Nanobody substitutions against a Streptomyces thioesterase family protein

Target, a Streptomyces thioesterase family protein (possibly one domain of it): MNLQVLSRVSSVVTKVFFRSYKVGLSEADFNGHLRSTRYLDYSADVRYAHLVEAGWTLRRITEAGVAPVSTVDELRYLREVNVDETITAAYRLTGASEDGARWQVSVDMTNSDNAVVATVMTTGAWIGLRSRRITAPPTDLAAAVNDLRSDDFVVLENANRPRPPSP

Starting nanobody, numbered sequentially rather than by an antibody scheme: QVQLQESGGGSVQAGGSLRLSCVASGSTSRISGTDWYRQAPGKQRELVAGISSDGRTNYGDFVKGRFTISRDNAKNTVYLQMDSLKPEDTAVYYCAAIVLESPTYMYKYWGHGTQVTVSS

Structure prediction before any mutation:
């Protein structure tokens, strides 16, 4: 066995999409800290910004007959953020079903000292606008989102199992 | 392309010290920061410490002043000095280099990891 081959486990390379947000006075609570709901807004904004940068505007998504729906948001509030601080939101795909219809994402938010101030983990699915059922997004949209797979990515269970009839 | 090589792991008794090294090669001038992460069996990978290209540092809360990250630019090496080690510090330690590709994308390059084991 070549020990050099064993010690040279190939580097894992991950691609991360990010945006930065400056906290303005209008975004602060009574104590001068960023309001808790603003973390969810940044999380949603960075995810949409990625789709737009990949060529998937709201109009194009709607024309494809699908929409993303969030079912769970888990916010962990780790450090206070003050007015005039800049927050960097780093978006990664932590799970998806094989067809991309179900997804799980994480957004880590850091301050200018690179300390994590909050995390938002969001679980959701794509739905068909006419059918109102879980529906795979276009393959090139799914490919763009899959470009951001995290090192801890997991495959989610496929959602397209037939439902039994109601009693 | 950036390649990373960790070294300095090993076994030590509680209260002891270890110094990890992360040597970078390839396109090292493009590195904007270097982080140390750790992962214990059955747990998610967590940030231990980071150092930016401008020298700013940050630490995970569990560090509580026990670890120090530093950089030697001449050797393209980032160090993690770990003092007052506890059994709960047992994990595989990974270094990661951050390269900004654009105003909105970054690549994170990972090393292969080095084992740290702290016995009671």
């Amino acid at each position: 066995m070549n020990l050099q081959v064993l010690s040279r486990v190939s580097s894992v390379v991950t691609k991360v999409f990010f945006r930065s947000y400056k906290v303005g006075l209008s975004e602060a609570d009574f104590n001068g800290h960023l309001r808790s709901t603003r973390y969810l807004d940044y999380s949603a904004d960075v995810r949409y910004a990625h789709l737009v940068e990949a060529g998937w505007t709201l109009r194009r998504i709607t024309e494809a007959g699908v929409a993303p729906v969030s079912t769970v948001d888990e916010l962990r509030y780790l450090r206070e953020v003050n007015v005039d601080e800049t927050i960097t939101a780093a978006y990664r795909l932590t799970g998806a079903s094989e067809d991309g219809a179900r997804w799980q994402v994480s957004v880590d938010m850091t301050n200018s000292d690179n300390a994590v101030v909050a995390t938002v983990m969001t679980t959701g699915a794509w739905i068909g606008l006419r059918s109102r059922r879980i529906t795979a997004p276009p393959t090139d949209l799914a490919a763009a989102v899959n470009d951001l797979r995290s090192d801890d990515f997991v495959v989610l269970e496929n959602a397209n199992r037939p439902r039994p009839p109601s009693p | 392309q950036v390649q990373l090589q960790e070294s300095g792991g090993g076994s030590v008794q509680a209260g002891g010290s270890l110094r990890l090294s992360c040597v970078a090669s390839g396109s090292t001038s493009r590195i904007s920061g270097t982080d140390w992460y750790r992962q214990a069996p059955g747990k998610q990978r967590e940030l231990v410490a980071g150092i930016s290209s401008d020298g700013r540092t940050n630490y995970g809360d569990f560090v509580k002043g026990r670890f120090t990250i530093s950089r030697d630019n001449a050797k393209n090496t980032v160090y993690l000095q770990m003092d007052s080690l506890k059994p709960e510090d047992t994990a595989v330690y990974y270094c990661a280099a951050i390269v900004l590709e654009s105003p909105t994308y970054m690549y994170k390059y990972w090393g292969h990891g080095t084992q740290v084991t702290v016995s009671s």

Nothing was measured in the lab, and all structures and effects described here were computed.

The first candidate combined Y105->L and Y109->L in the nanobody's CDR3. In the starting design, which served as the reference, Y105 lay against target K15, F17, H50 and L148, and Y109 against target V13. Predicted binding was greatly reduced. The candidate could not be placed reliably on the target, so its contacts were unknown. Leucine is hydrophobic but lacks tyrosine's broad ring and hydroxyl, which may have mattered at either position or both.

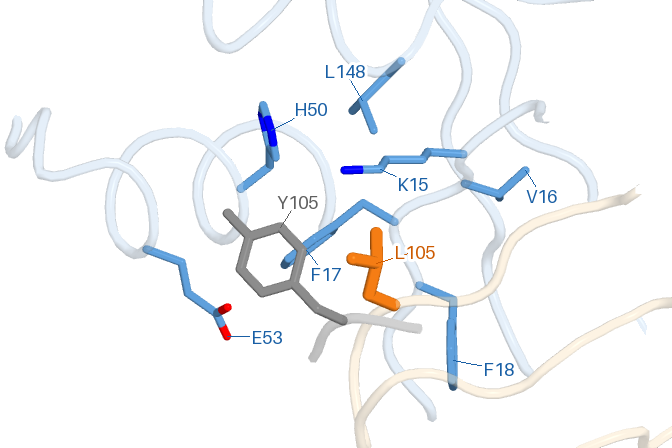
Y105->L, with the old side chain in gray, the new one in orange and target residues, including K15, F17, H50 and L148, in blue. These views use one predicted model apiece and draw its polar contacts as dashes; a bond that most other predictions lack is treated as absent in the text.

P103->L replaced a CDR3 proline that only grazed target F18. Predicted binding was essentially unchanged, and the reference stayed. Leucine made equally little contact with F18, although the neighboring nanobody T104 now rested against target E53. Position 103 appeared too peripheral for this exchange to matter.

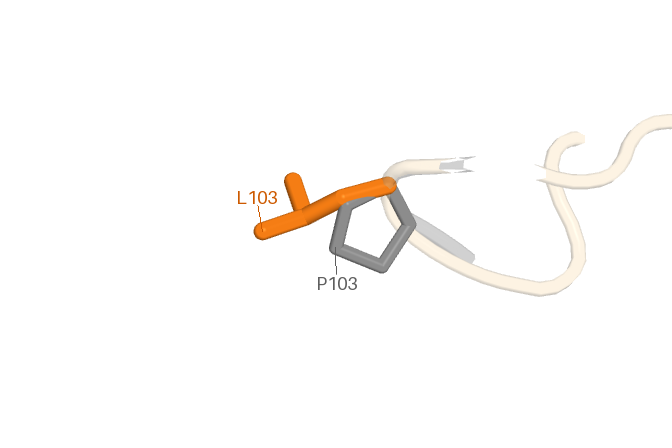
P103->L, with no target residue near enough to be drawn.

K108->I changed a CDR3 residue that formed a backbone-to-backbone hydrogen bond with target T14. The calculation favored it, and it became the reference. Isoleucine kept that bond and added side-chain contact with target V16. Such backbone bonds are typical of paired strands, a setting that suits isoleucine, but the contacts did not establish why it outdid lysine.

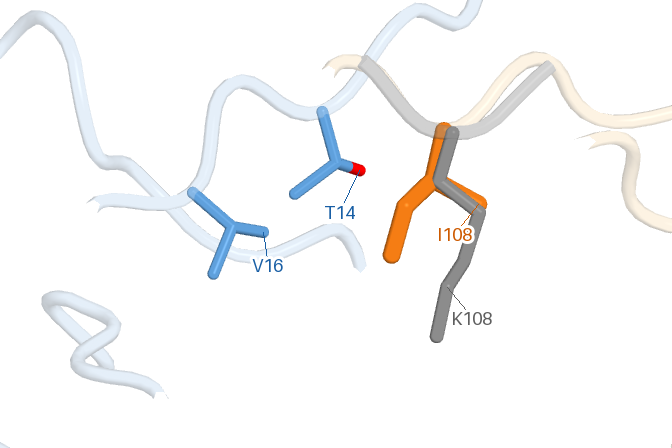
K108->I beside target T14 and V16.

L100->I and Y109->G came together in CDR3, where L100 touched target F18 and Y109 touched target V13. The pair was strongly disfavored by the calculation and was dropped. No dependable binding arrangement emerged. Glycine would remove the side chain covering V13 and loosen the backbone, while isoleucine would change the shape presented to F18. Either could have contributed.

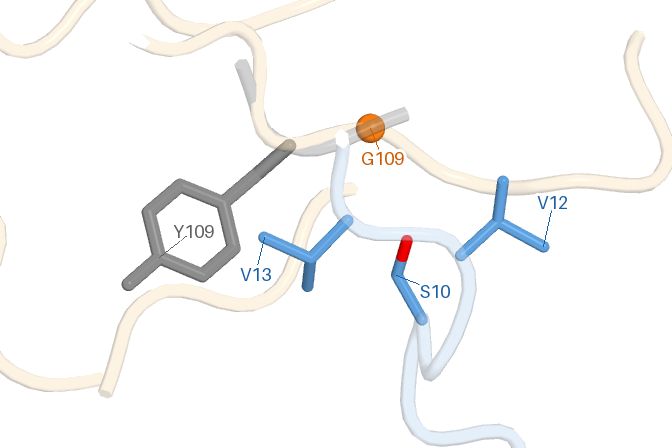
Y109->G laid onto the earlier design's pose, near target S10, V12 and V13.

I98->R altered a CDR3 residue with no consistent contact with the target. Predicted binding improved, and the substitution joined I108 in the new reference. Arginine reached target N114, while nanobody N58 in CDR2 gained a hydrogen bond to the backbone of target D113 and contact with target A115. A long, polar side chain probably suited this polar target loop and may have helped CDR2 settle against it.

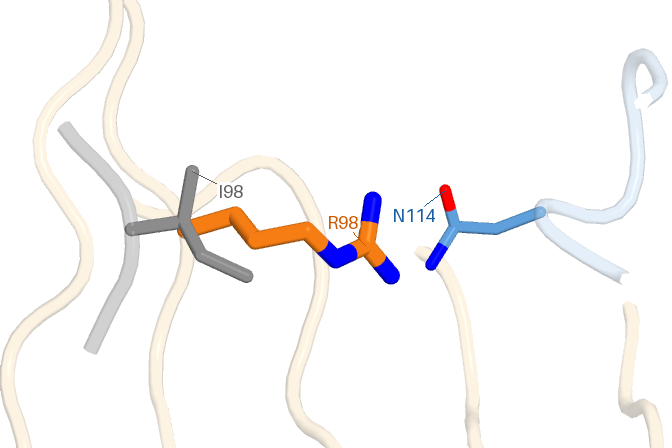
I98->R beside target N114.

The next candidate paired Y59->W in CDR2 with R98->N in CDR3. The backbone of Y59 had hydrogen-bonded to target R79, and R98 had touched target N114. This combination was expected to hurt and was not kept. Neither new residue held a lasting contact, and nanobody N58 lost target A115, although nanobody Y105 gained target E53. Asparagine may have been too short to reach the loop, but the tryptophan could also have been responsible.

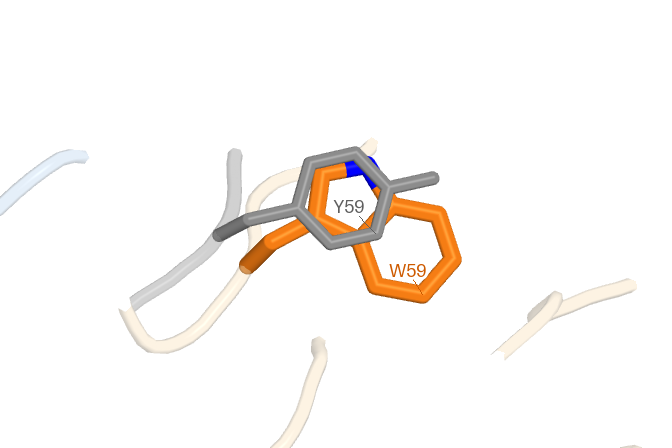
Y59->W, with no target residue within drawing range.

L100->Y and M106->Y put aromatic rings at CDR3 positions that both touched target F18. M106 also shared a backbone hydrogen bond with target V16. The candidate was favored by the calculation, and both tyrosines were carried into the reference. Y100 stayed on F18, while Y106 kept the backbone bond and lay against both V16 and F18. The rings plausibly covered this hydrophobic patch more fully, though their individual contributions were not separated.

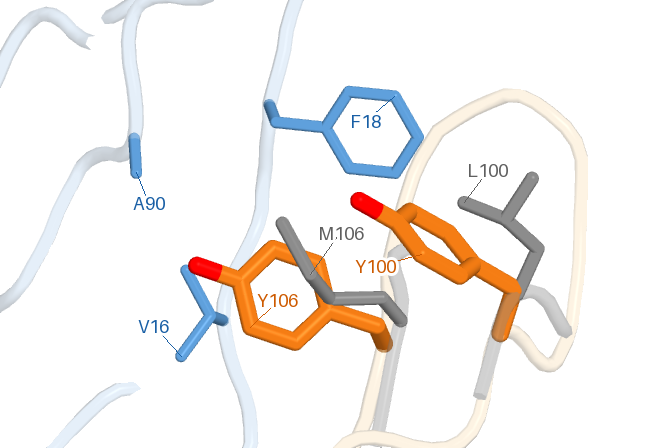
M106->Y and L100->Y with target V16, F18 and A90.

R56->W replaced a CDR2 arginine that formed a salt bridge with target D113 in the reference. Predicted binding was reduced, so arginine stayed. Tryptophan spread across target D113, N114 and A115, and nanobody Y106 picked up target A90. However, the salt bridge was gone, as was the hydrogen bond from nanobody N58 to the D113 backbone. Broader contact apparently could not replace charge pairing at this polar loop.

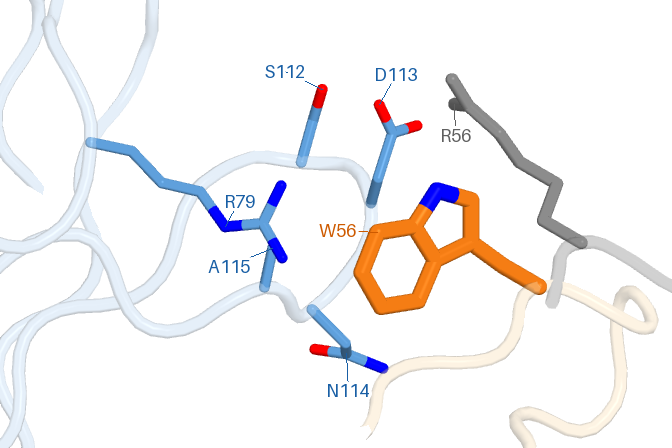
R56->W near target R79 and the loop from S112 to A115.

P103->L was then combined with Y106->E in CDR3. P103 brushed target F18, while Y106 covered target V16 and F18 and bonded to the V16 backbone. The calculation strongly disfavored this candidate, leaving the reference in place. L103 remained marginal, and E106 kept the backbone bond and F18 but lost side-chain contact with V16. Elsewhere, nanobody N58 and W110 lost hydrogen bonds to target D113 and T14, and contact with target E53 shifted in part from nanobody T104 to Y105. Since P103->L alone had been neutral in an earlier reference, the likelier cause was a charged glutamate on a hydrophobic patch.

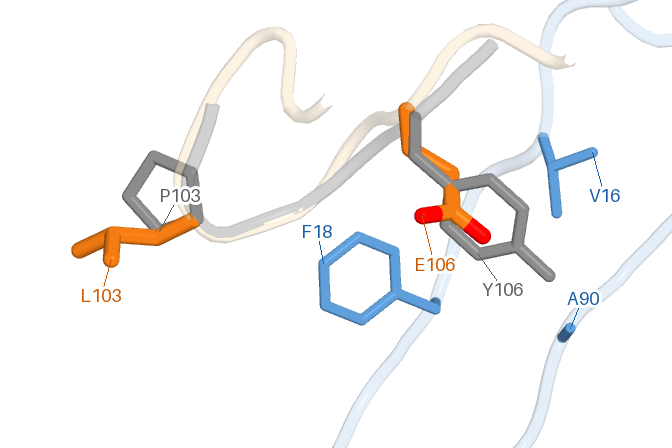
Y106->E and P103->L with target V16, F18 and A90.

D35->Q in CDR1 accompanied Y109->K in CDR3. D35 had made only glancing contact with target N114, and Y109 had rested on target V13. Together they were expected to hurt substantially and were discarded. Q35 had no regular partner, and K109 still touched V13. Nanobody W110 lost its hydrogen bond to target T14, while nanobody R56 added contact with target D113 and R98 a hydrogen bond to target N114. A flexible, charged lysine may have covered the valine poorly. Every replacement of Y109 had fared badly, though none was tested alone.

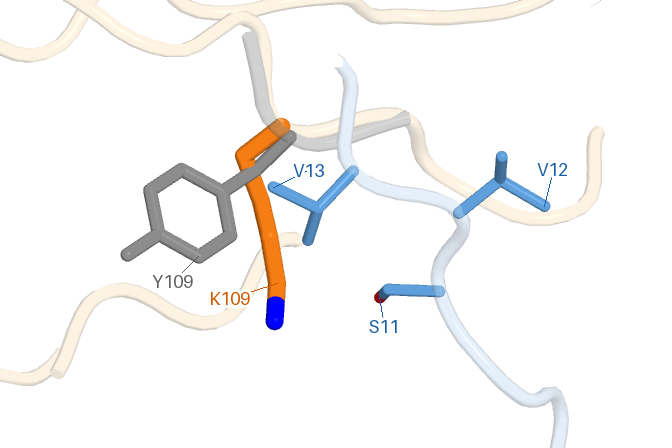
Y109->K beside target S11, V12 and V13.

Y105->E changed a CDR3 tyrosine that, in this reference, lay against target K15. Predicted binding was reduced, and the tyrosine was retained. Glutamate kept the contact and even formed a salt bridge with K15. An exposed salt bridge often yields little because both charges are already well hydrated, and it may have been worth less than a ring lying along the lysine's hydrocarbon chain.

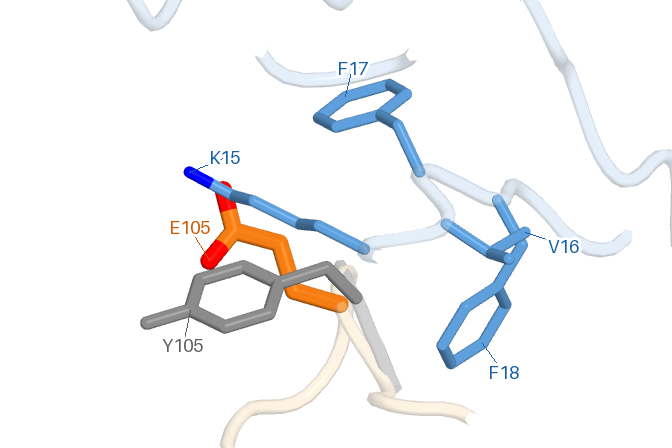
Y105->E with target K15, V16, F17 and F18.

R98->Y and I108->L were made together in CDR3. R98 by now touched target N114 only lightly, while I108 contacted target V16 and bonded to the backbone of target T14. The calculation disfavored the pair, and neither was adopted. Y98 found no stable contact, and L108 kept the backbone bond but left V16. Nanobody N58 also lost its hydrogen bond to target D113, hinting that R98 might support the CDR2 contacts indirectly.

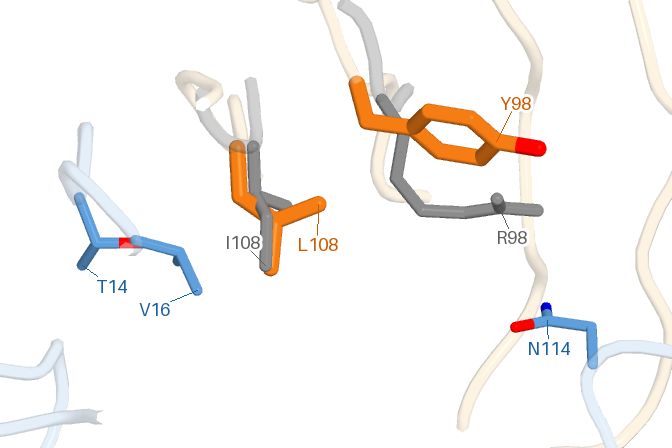
I108->L and R98->Y with target T14, V16 and N114.

I108->R placed a long, charged side chain where the CDR3 isoleucine touched target V16 and shared a backbone bond with target T14. It was expected to make little difference, so the reference did not change. Arginine kept the backbone bond without contacting V16. That side-chain contact therefore seemed dispensable, and the contacts did not explain why arginine matched isoleucine when lysine had not.

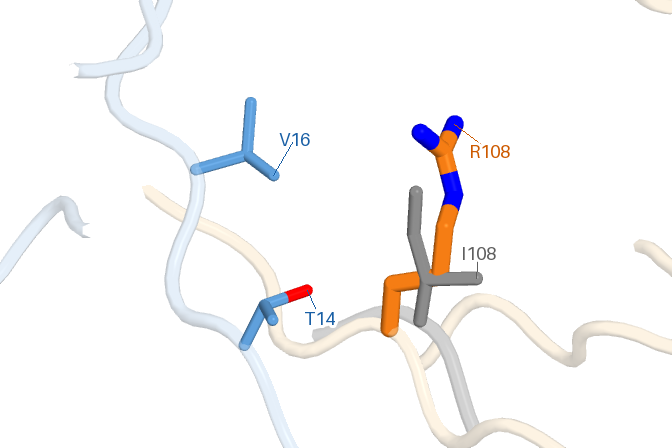
I108->R beside target T14 and V16.

T57->A in CDR2 was paired with Y106->R in CDR3. T57 had no persistent target contact, whereas Y106 covered target V16 and F18 and bonded to the V16 backbone. Predicted binding fell sharply, and the candidate was set aside. A57 likewise stayed clear of the target. R106 kept the backbone bond and F18 but lost side-chain contact with V16, just as glutamate had. The patch appeared to suit neither charge, although an indirect effect of A57 could not be excluded.

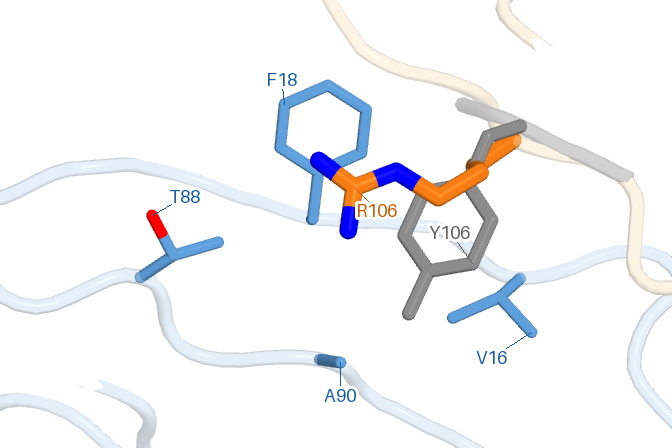
Y106->R with target V16, F18, T88 and A90.

I108->L was also tried alone, replacing the CDR3 isoleucine that met target V16 and the backbone of target T14. Predicted binding was about the same, and isoleucine remained in the reference. Leucine preserved both interactions this time, as might be expected of a similarly sized hydrophobic residue. This pointed to R98->Y as the likelier source of the loss when the two were combined.

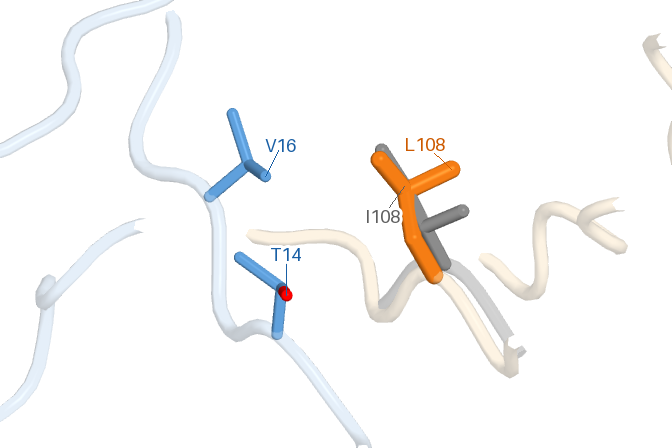
I108->L beside target T14 and V16.

R56->L in CDR2 and R98->N in CDR3 replaced the arginines facing the same target loop. R56 had formed the salt bridge with target D113, and R98 had grazed target N114. The calculation disfavored the candidate by a wide margin, so both arginines stayed. L56 touched D113 but could not pair with its charge, N98 made no reliable contact, and nanobody N58 lost its bond to the D113 backbone. The hold on this loop probably weakened at several points at once.

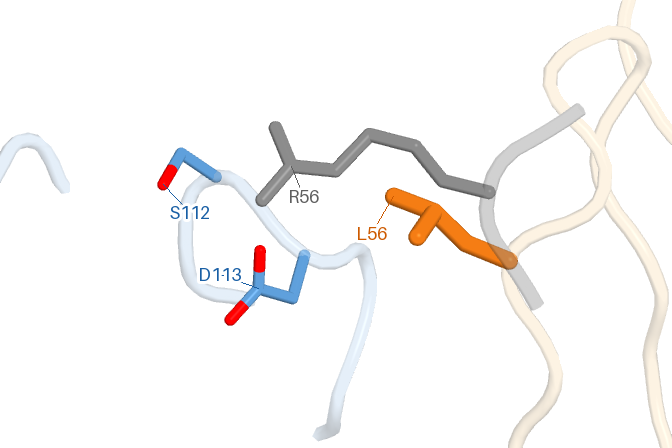
R56->L beside target S112 and D113.

Y106->E and I108->T changed CDR3 residues that both touched target V16. Y106 also covered target F18, and their backbones bonded to target V16 and T14, respectively. The pair was expected to hurt greatly and was not carried forward. The prediction gave no trustworthy placement from which to read contacts. Glutamate at 106 was again a plausible cause, and the smaller, more polar threonine may have added to the loss.

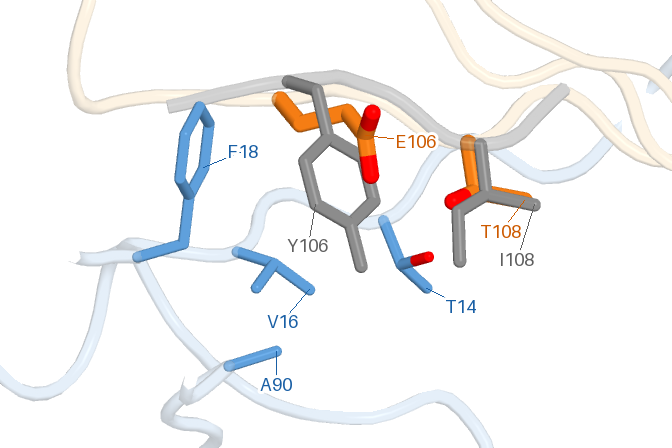
Y106->E and I108->T with target T14, V16, F18 and A90.

The best design overall carried I98->R, L100->Y, M106->Y and K108->I. Its predicted binding was greatly improved over the start, with moderate confidence in the modelled interface.

Final nanobody: QVQLQESGGGSVQAGGSLRLSCVASGSTSRISGTDWYRQAPGKQRELVAGISSDGRTNYGDFVKGRFTISRDNAKNTVYLQMDSLKPEDTAVYYCAARVYESPTYYYIYWGHGTQVTVSS

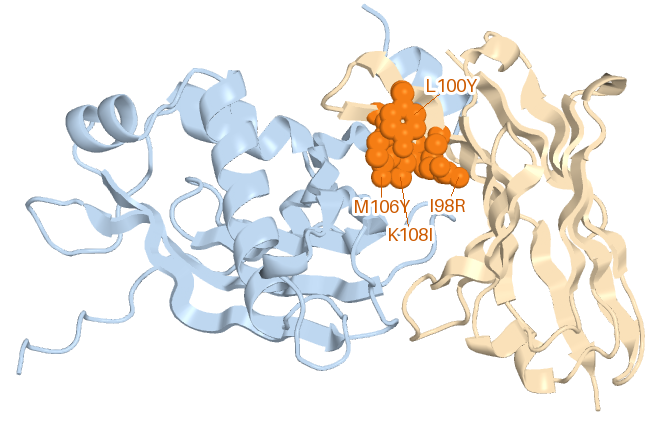
The final complex, with the target in pale blue, the nanobody in pale orange and the side chains that differ from the start as orange spheres.

The predictions favored a nanobody that paired with the target strand from V12 to F18, through backbone hydrogen bonds from nanobody T104, Y106, I108 and framework W110. Aromatic side chains were favored along this strand: Y100 and Y106 over the target V16 and F18 patch, Y105 on target K15, and Y109 on target V13, although only Y105 was replaced in isolation. Nanobody Y107 on target V13 and K15, T104 on target F17 and E53, and the salt bridge from framework R45 to target D151 also carried the modelled interface, but these residues were never varied.

At the target loop around D113 and N114, the predictions favored long, positively charged side chains, with nanobody R56 pairing with D113, R98 close to N114, and N58 bonding to the D113 backbone. Nanobody position 103 tolerated leucine, and position 108 accepted isoleucine, leucine or arginine about equally. The calculations argued against a charge of either sign at 106, against giving up the rings at 105 and 109, and against replacing the arginines at 56 and 98, even where a substitution offered more contacts or a new salt bridge.